Client: The target is a DUF1801 domain-containing protein from Spirosoma.

Target sequence: MTVDDYINQQPADLQRILRWLRKIIVSSDPSIREKIAWQIPVFTFRQVNVMYLNVVRGRRGLPPDVIIELAFMAGHHLPDELGMLMSAGRKQVRSLPIRGVDDPEADIVRTYIQEALLLIENRHGE

Starting nanobody sequence: QVQLVESGGGSVQAGGSLRLSCAASGNTSGILEMGWFRQGPGKEREGVASIFTFIGRTYYTDSVKGRFTISQDNAKNTIYLQMNSLKPEDTAMYFCAGLVFDPGSDSDKGEIEYWGRGTQVTVSS

Co-folded model of the target and the binder:
Amino acid sequence: MTVDDYINQQPADLQRILRWLRKIIVSSDPSIREKIAWQIPVFTFRQVNVMYLNVVRGRRGLPPDVIIELAFMAGHHLPDELGMLMSAGRKQVRSLPIRGVDDPEADIVRTYIQEALLLIENRHGE
Amino acid sequence: QVQLVESGGGSVQAGGSLRLSCAASGNTSGILEMGWFRQGPGKEREGVASIFTFIGRTYYTDSVKGRFTISQDNAKNTIYLQMNSLKPEDTAMYFCAGLVFDPGSDSDKGEIEYWGRGTQVTVSS
Repeated sequence: MTVDDYINQQPADLQRILRWLRKIIVSSDPSIREKIAWQIPVFTFRQVNVMYLNVVRGRRGLPPDVIIELAFMAGHHLPDELGMLMSAGRKQVRSLPIRGVDDPEADIVRTYIQEALLLIENRHGE
Repeated sequence: QVQLVESGGGSVQAGGSLRLSCAASGNTSGILEMGWFRQGPGKEREGVASIFTFIGRTYYTDSVKGRFTISQDNAKNTIYLQMNSLKPEDTAMYFCAGLVFDPGSDSDKGEIEYWGRGTQVTVSS
């Protein structure tokens, strides 16, 4: 299964949101690669799993208007001055809740992605 | 499922060195963090050292800083604990632990802790 196959299997409204997110992610750096793992789209940078997309519409414990999460696998290390990342009881993973196309705005999405890529670039940098 | 297998424990005189290994097997692509805990006689289990495997950032409890070094071999899904200048108070059962990404339909099950069976380290005066 490819990421295209995953997206094409979703309802039309989710397809639009997922394609929008995928484009922002892939355009953030030419070294980003995509795959299906754990039955969801996973994005790697320099061979490291960095982030994933998951459909969370209707999940208990989340606001009903949150449709998709853009999750960062080392998210607890990310700066979050805007306070937009959610832990949902996870120790390390943090997610940016997505409510629709351009919600949050693309520049906000891109900013969190760039910070996640910097974590990988600066590995061992304490 | 992930399995963690420790090795390298044993007995040593104070001032000596030991190197512990922990090999992870199974669905290891989701490992977020690996580390070492220990439980000494009459004490509660405490964290010793850990490594955030994605970014290589490390943590050490104060009592081992400068003496212990955690490292990883990402190709083998293995972490190591080099223990130098060992003291009798380092005597403990040492456990490998791993935090593993395991997404499901429920968000509270997105991360699972796995534990090894432990390896004994004994430091004599």

Consultant: All structures and binding effects discussed here are predicted by computation, not measured in a laboratory.

Client: What does S29->D do? In the binder's CDR1, S29 only grazes target W38 and N49.

Consultant: This variant scores above the starting design and becomes the baseline. D29 forms a salt bridge with target K35 and hydrogen bonds to N49 through both backbone and side chain. The carboxylate probably supplies polar pairing that the short, neutral serine lacks.

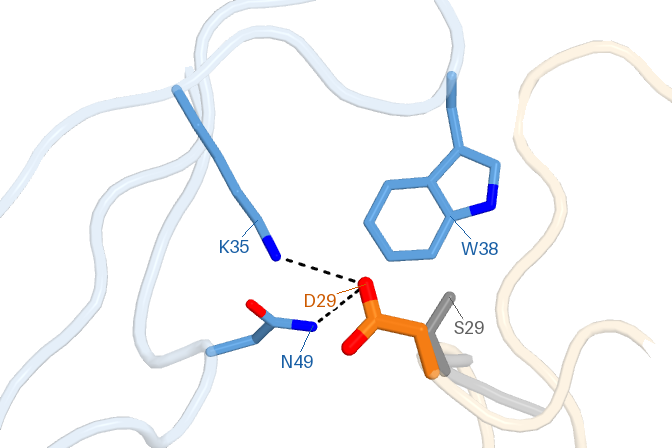
S29->D is shown near target K35, W38 and N49, with the old side chain gray, the new one orange and target residues blue. The close-ups each come from a single predicted structure, whose polar contacts are dashed; the text follows the consensus of the predictions, so the two can differ.

Client: And F52->L in CDR2, where the phenylalanine rests against target H76, H77 and Q92?

Consultant: Predicted binding is about the same, so the baseline stays. Leucine keeps H77 and Q92 but loses H76, suggesting that the full ring is dispensable.

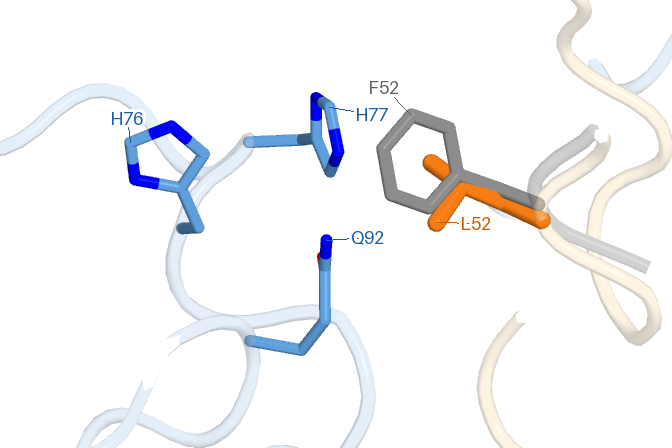
F52->L is shown beside target H76, H77 and Q92.

Client: In CDR3, E111 touches target R90 and V93 and hydrogen bonds to the backbone of K91, Q92 and V93. What about E111->R?

Consultant: It is expected to be a far weaker binder and is dropped. No reliable pose emerges, so its contacts are unknown. Arginine probably cannot replace those hydrogen bonds, and it brings positive charge toward an already positive loop.

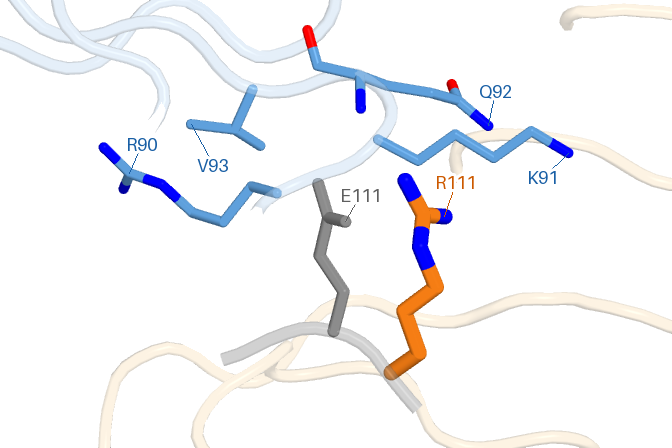
E111->R is shown with target R90, K91, Q92 and V93.

Client: How does I55->G fare? This CDR2 isoleucine lies against target H77 and L119.

Consultant: It scores far below the baseline, so I55 stays. The complex cannot be placed with confidence, but removing the side chain plausibly costs hydrophobic contact and loosens CDR2.

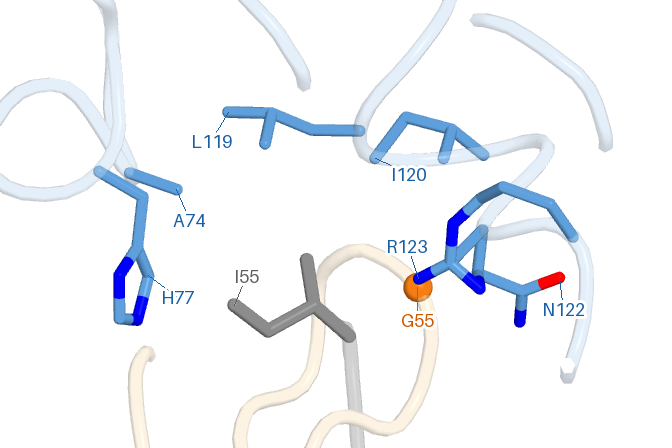
I55->G is shown among target residues including H77, L119 and I120.

Client: What happens with L32->W, at a CDR1 position touching target M73 and Q92?

Consultant: The mutation is predicted to impair binding greatly and is discarded. The pose is again uncertain; tryptophan may be too bulky for the space leucine fills.

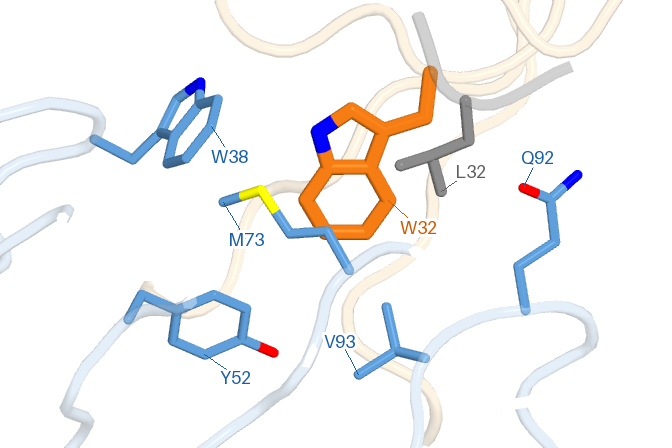
L32->W is shown with target W38, Y52, M73, Q92 and V93.

Client: In CDR2, F54 contacts target V48 and M73. What does F54->I give?

Consultant: It is predicted to bind more tightly and becomes the baseline. Isoleucine touches the same residues, so the contacts alone do not explain the gain. A smaller, branched side chain may fit this hydrophobic patch more comfortably.

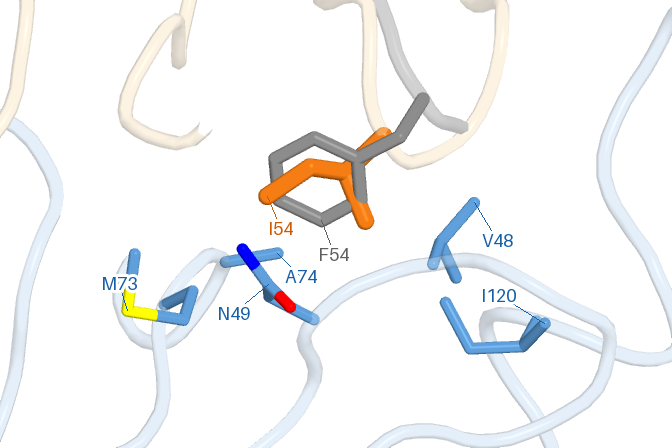
F54->I is shown near target V48, N49, M73, A74 and I120.

Client: And L99->Y in CDR3? The leucine leans on target K91 and Q92.

Consultant: The variant scores about level with the baseline, which keeps L99. Tyrosine makes no lasting target contact. Elsewhere, binder D29 gains target A37, and binder N74 gains target V48 and a hydrogen bond to R123. Meanwhile, binder E33, I54 and F101 lose their respective contacts with target Q92, V48 and W38. These shifts may cancel out.

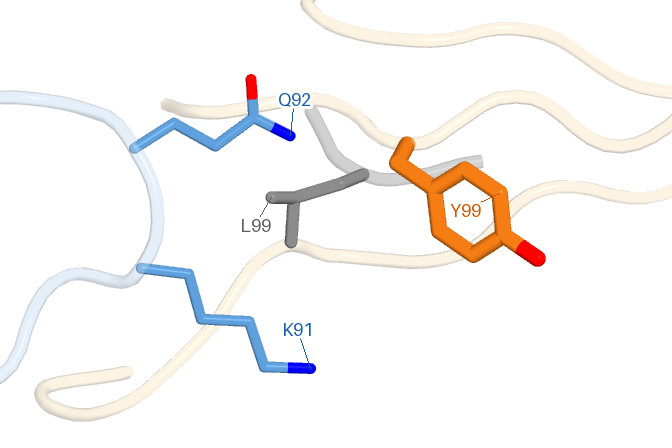
L99->Y is shown beside target K91 and Q92.

Client: What about D29->F + G56->R + E113->R? In the baseline, D29 bonds with target K35 and N49 and touches W38, G56 in CDR2 brushes target H124, and E113 in CDR3 forms a salt bridge with target K91.

Consultant: This combination is predicted to bind more weakly, and none of it is kept. F29 retains the W38 contact and its backbone bond to N49, but the side-chain bond and both salt bridges disappear. R56 sits against target R123, and R113 lies near target K91. Binder I55 also loses a backbone hydrogen bond with target H124. Lost pairing and charge repulsion are plausible causes, though no single mutation can be blamed.

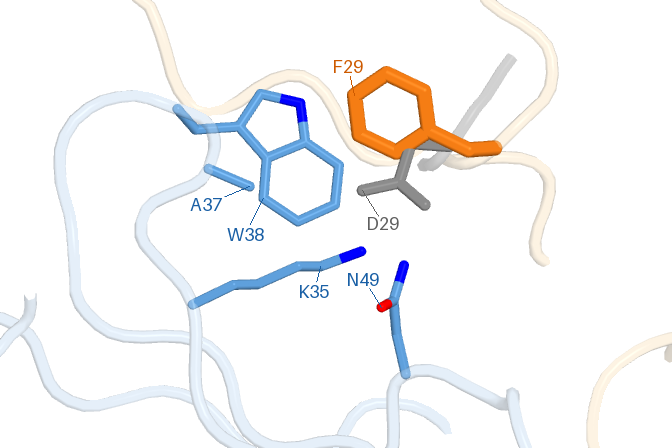
D29->F is shown with target K35, A37, W38 and N49.

Client: How about F52->L + F101->Y + D102->V? Binder F52 touches target H76, H77 and Q92. In CDR3, F101 meets target W38, Y52 and M73, while D102 has no consistent partner.

Consultant: Together they are predicted to improve binding, and all three enter the baseline. Y101 hydrogen bonds to target Y52 and R90 and also touches M73 and V93. L52 keeps only target H77, and V102 skims target W38. Binder D29 gains target A37, and framework N74 gains target V48 and R123, while binder E33, I54 and I55 lose their respective links to target Q92, V48 and H124. The new tyrosine hydroxyl is an attractive explanation, since F52->L alone changes little on an earlier baseline, but its contribution is not isolated.

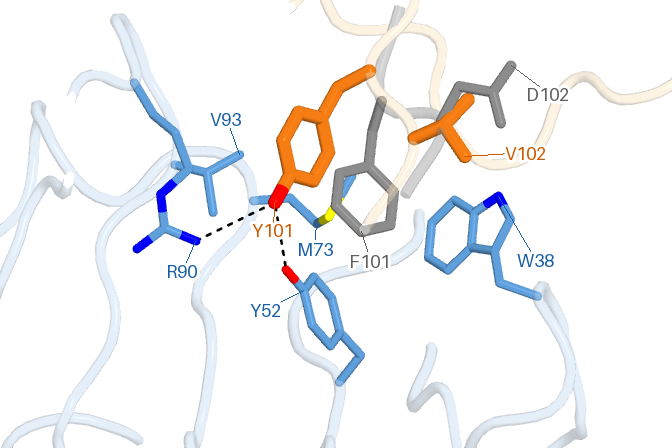
F101->Y + D102->V is shown with target W38, Y52, M73, R90 and V93.

Client: Binder D29 now touches target A37 and W38 while bonding with K35 and N49. What does D29->G do?

Consultant: A much weaker binder is expected, so D29 remains. Glycine preserves only the backbone bond to N49, and binder N74 loses target V48 and R123. The aspartate probably anchors CDR1 and helps hold the nearby framework against the target.

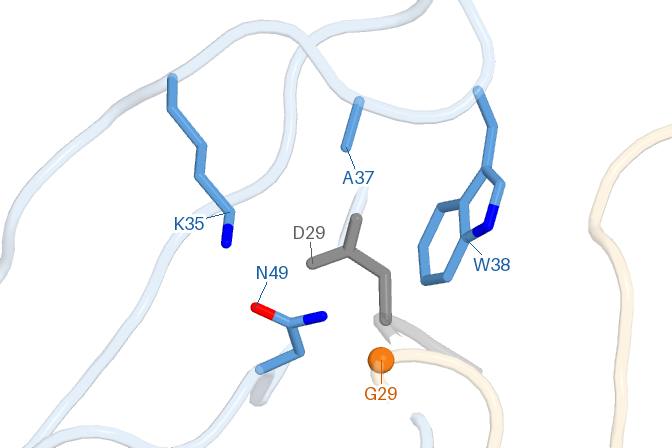
D29->G is shown near target K35, A37, W38 and N49.

Client: And I112->F? This CDR3 isoleucine has no persistent contact with the target.

Consultant: It scores above the baseline and is carried forward. Phenylalanine has no persistent contact either, but binder I54 regains target V48, binder R57 hydrogen bonds to target H77, and binder D108 pairs backbone to backbone with target K91. The effect is presumably indirect, perhaps through the shape of CDR3.

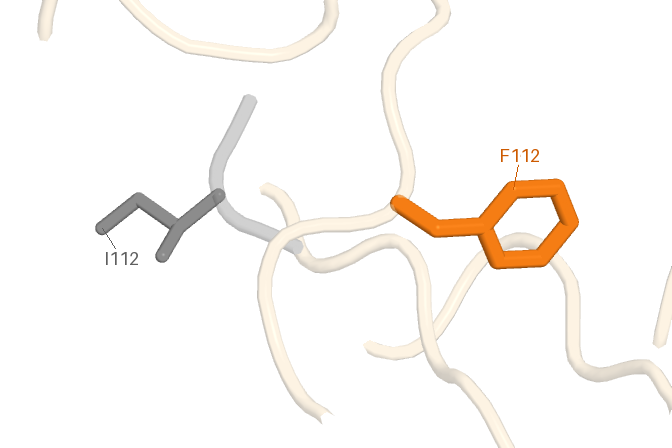
I112->F is shown with the old binder laid onto the new pose and no target residue close enough to draw.

Client: What of D29->Y, replacing the aspartate that engages target K35, A37, W38 and N49?

Consultant: Weaker binding is predicted, and the baseline holds. Tyrosine keeps A37, W38 and the backbone bond to N49, but gives up the salt bridge and side-chain hydrogen bond. Aromatic contact apparently cannot make up for that polar pairing.

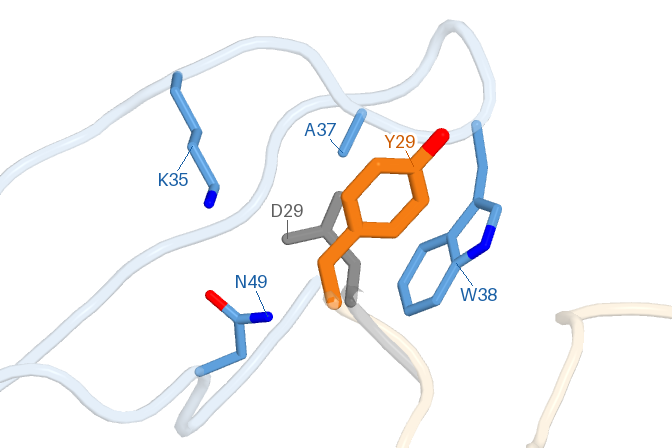
D29->Y is shown beside target K35, A37, W38 and N49.

Client: Binder L32 now nestles against target M73, Q92 and V93. How does L32->Y compare?

Consultant: It is predicted to bind far more weakly and is set aside. Tyrosine touches only Q92, while binder I54 loses target V48 and binder K109 loses its hydrogen bond to the backbone of target G89. As with tryptophan, a large ring probably crowds the site.

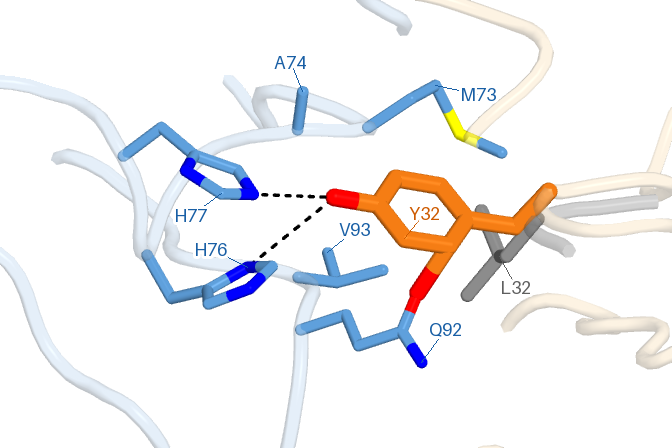
L32->Y is shown among target residues including M73, Q92 and V93.

Client: What about R57->A in CDR2, where arginine hydrogen bonds to target H77?

Consultant: Predicted binding is essentially unchanged, and the baseline retains R57. Alanine has no regular contact with the target, which suggests that this hydrogen bond adds little.

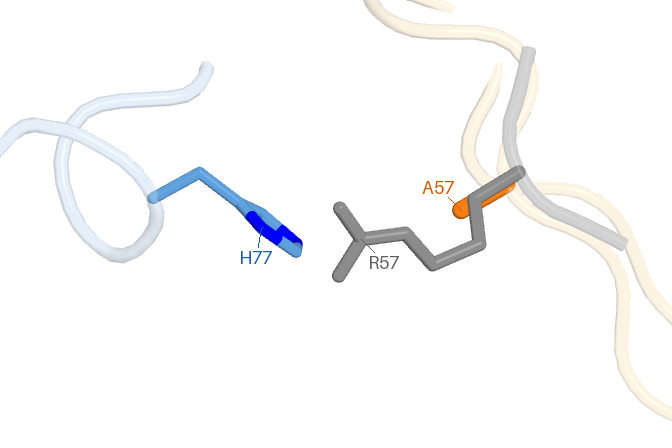
R57->A is shown next to target H77.

Client: And L32->T, replacing the leucine that meets target M73, Q92 and V93?

Consultant: The variant scores below the baseline, so L32 stays. Threonine only just reaches M73 and Q92, although binder L52 gains contact with target H77. It is probably too short and polar to fill the space.

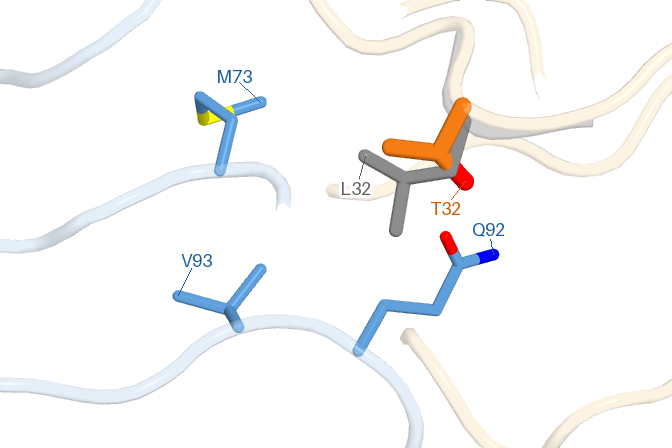
L32->T is shown with target M73, Q92 and V93.

Client: Which design comes out best overall?

Consultant: The one carrying S29->D + F52->L + F54->I + F101->Y + D102->V + I112->F. It scores far above the start, and its interface is predicted with confidence.

Final sequence: QVQLVESGGGSVQAGGSLRLSCAASGNTDGILEMGWFRQGPGKEREGVASILTIIGRTYYTDSVKGRFTISQDNAKNTIYLQMNSLKPEDTAMYFCAGLVYVPGSDSDKGEFEYWGRGTQVTVSS

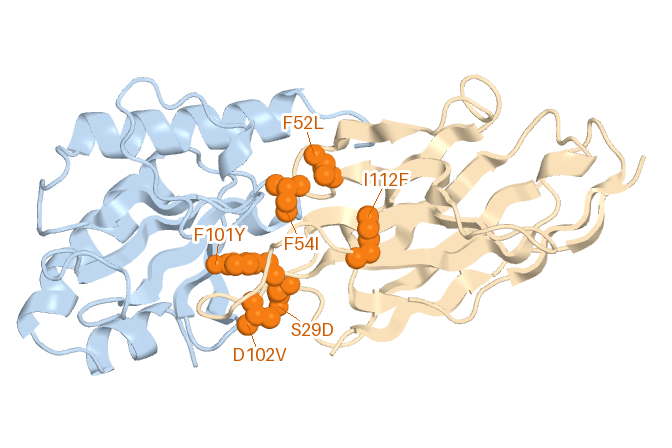
The final complex is shown with the target pale blue, the binder pale orange and side chains that differ from the start as orange spheres.

Client: What does this target want from a binder?

Consultant: The predictions favor aspartate at binder position 29, paired with target K35 and N49. They also favor medium-sized aliphatic side chains: L32 against target M73, Q92 and V93; I54 against target V48, M73, A74 and I120; and I55 against target H77 and L119.

In CDR3, the favored design has Y101 bonding to target Y52 and R90, though its separate value is unknown, and F112 apparently helping indirectly. The target backbone from K91 to V93 seems to want an acidic partner: binder E111 supplies it at the start, and D108 in the final design. Binder positions 52, 57 and 99 tolerate the replacements tried.

The predictions argue against aromatic rings or threonine at binder position 32, glycine at 29 or 55, and tyrosine at 29. They also disfavor arginine at 111 and, less certainly, other added positive charges facing target K91 or R123.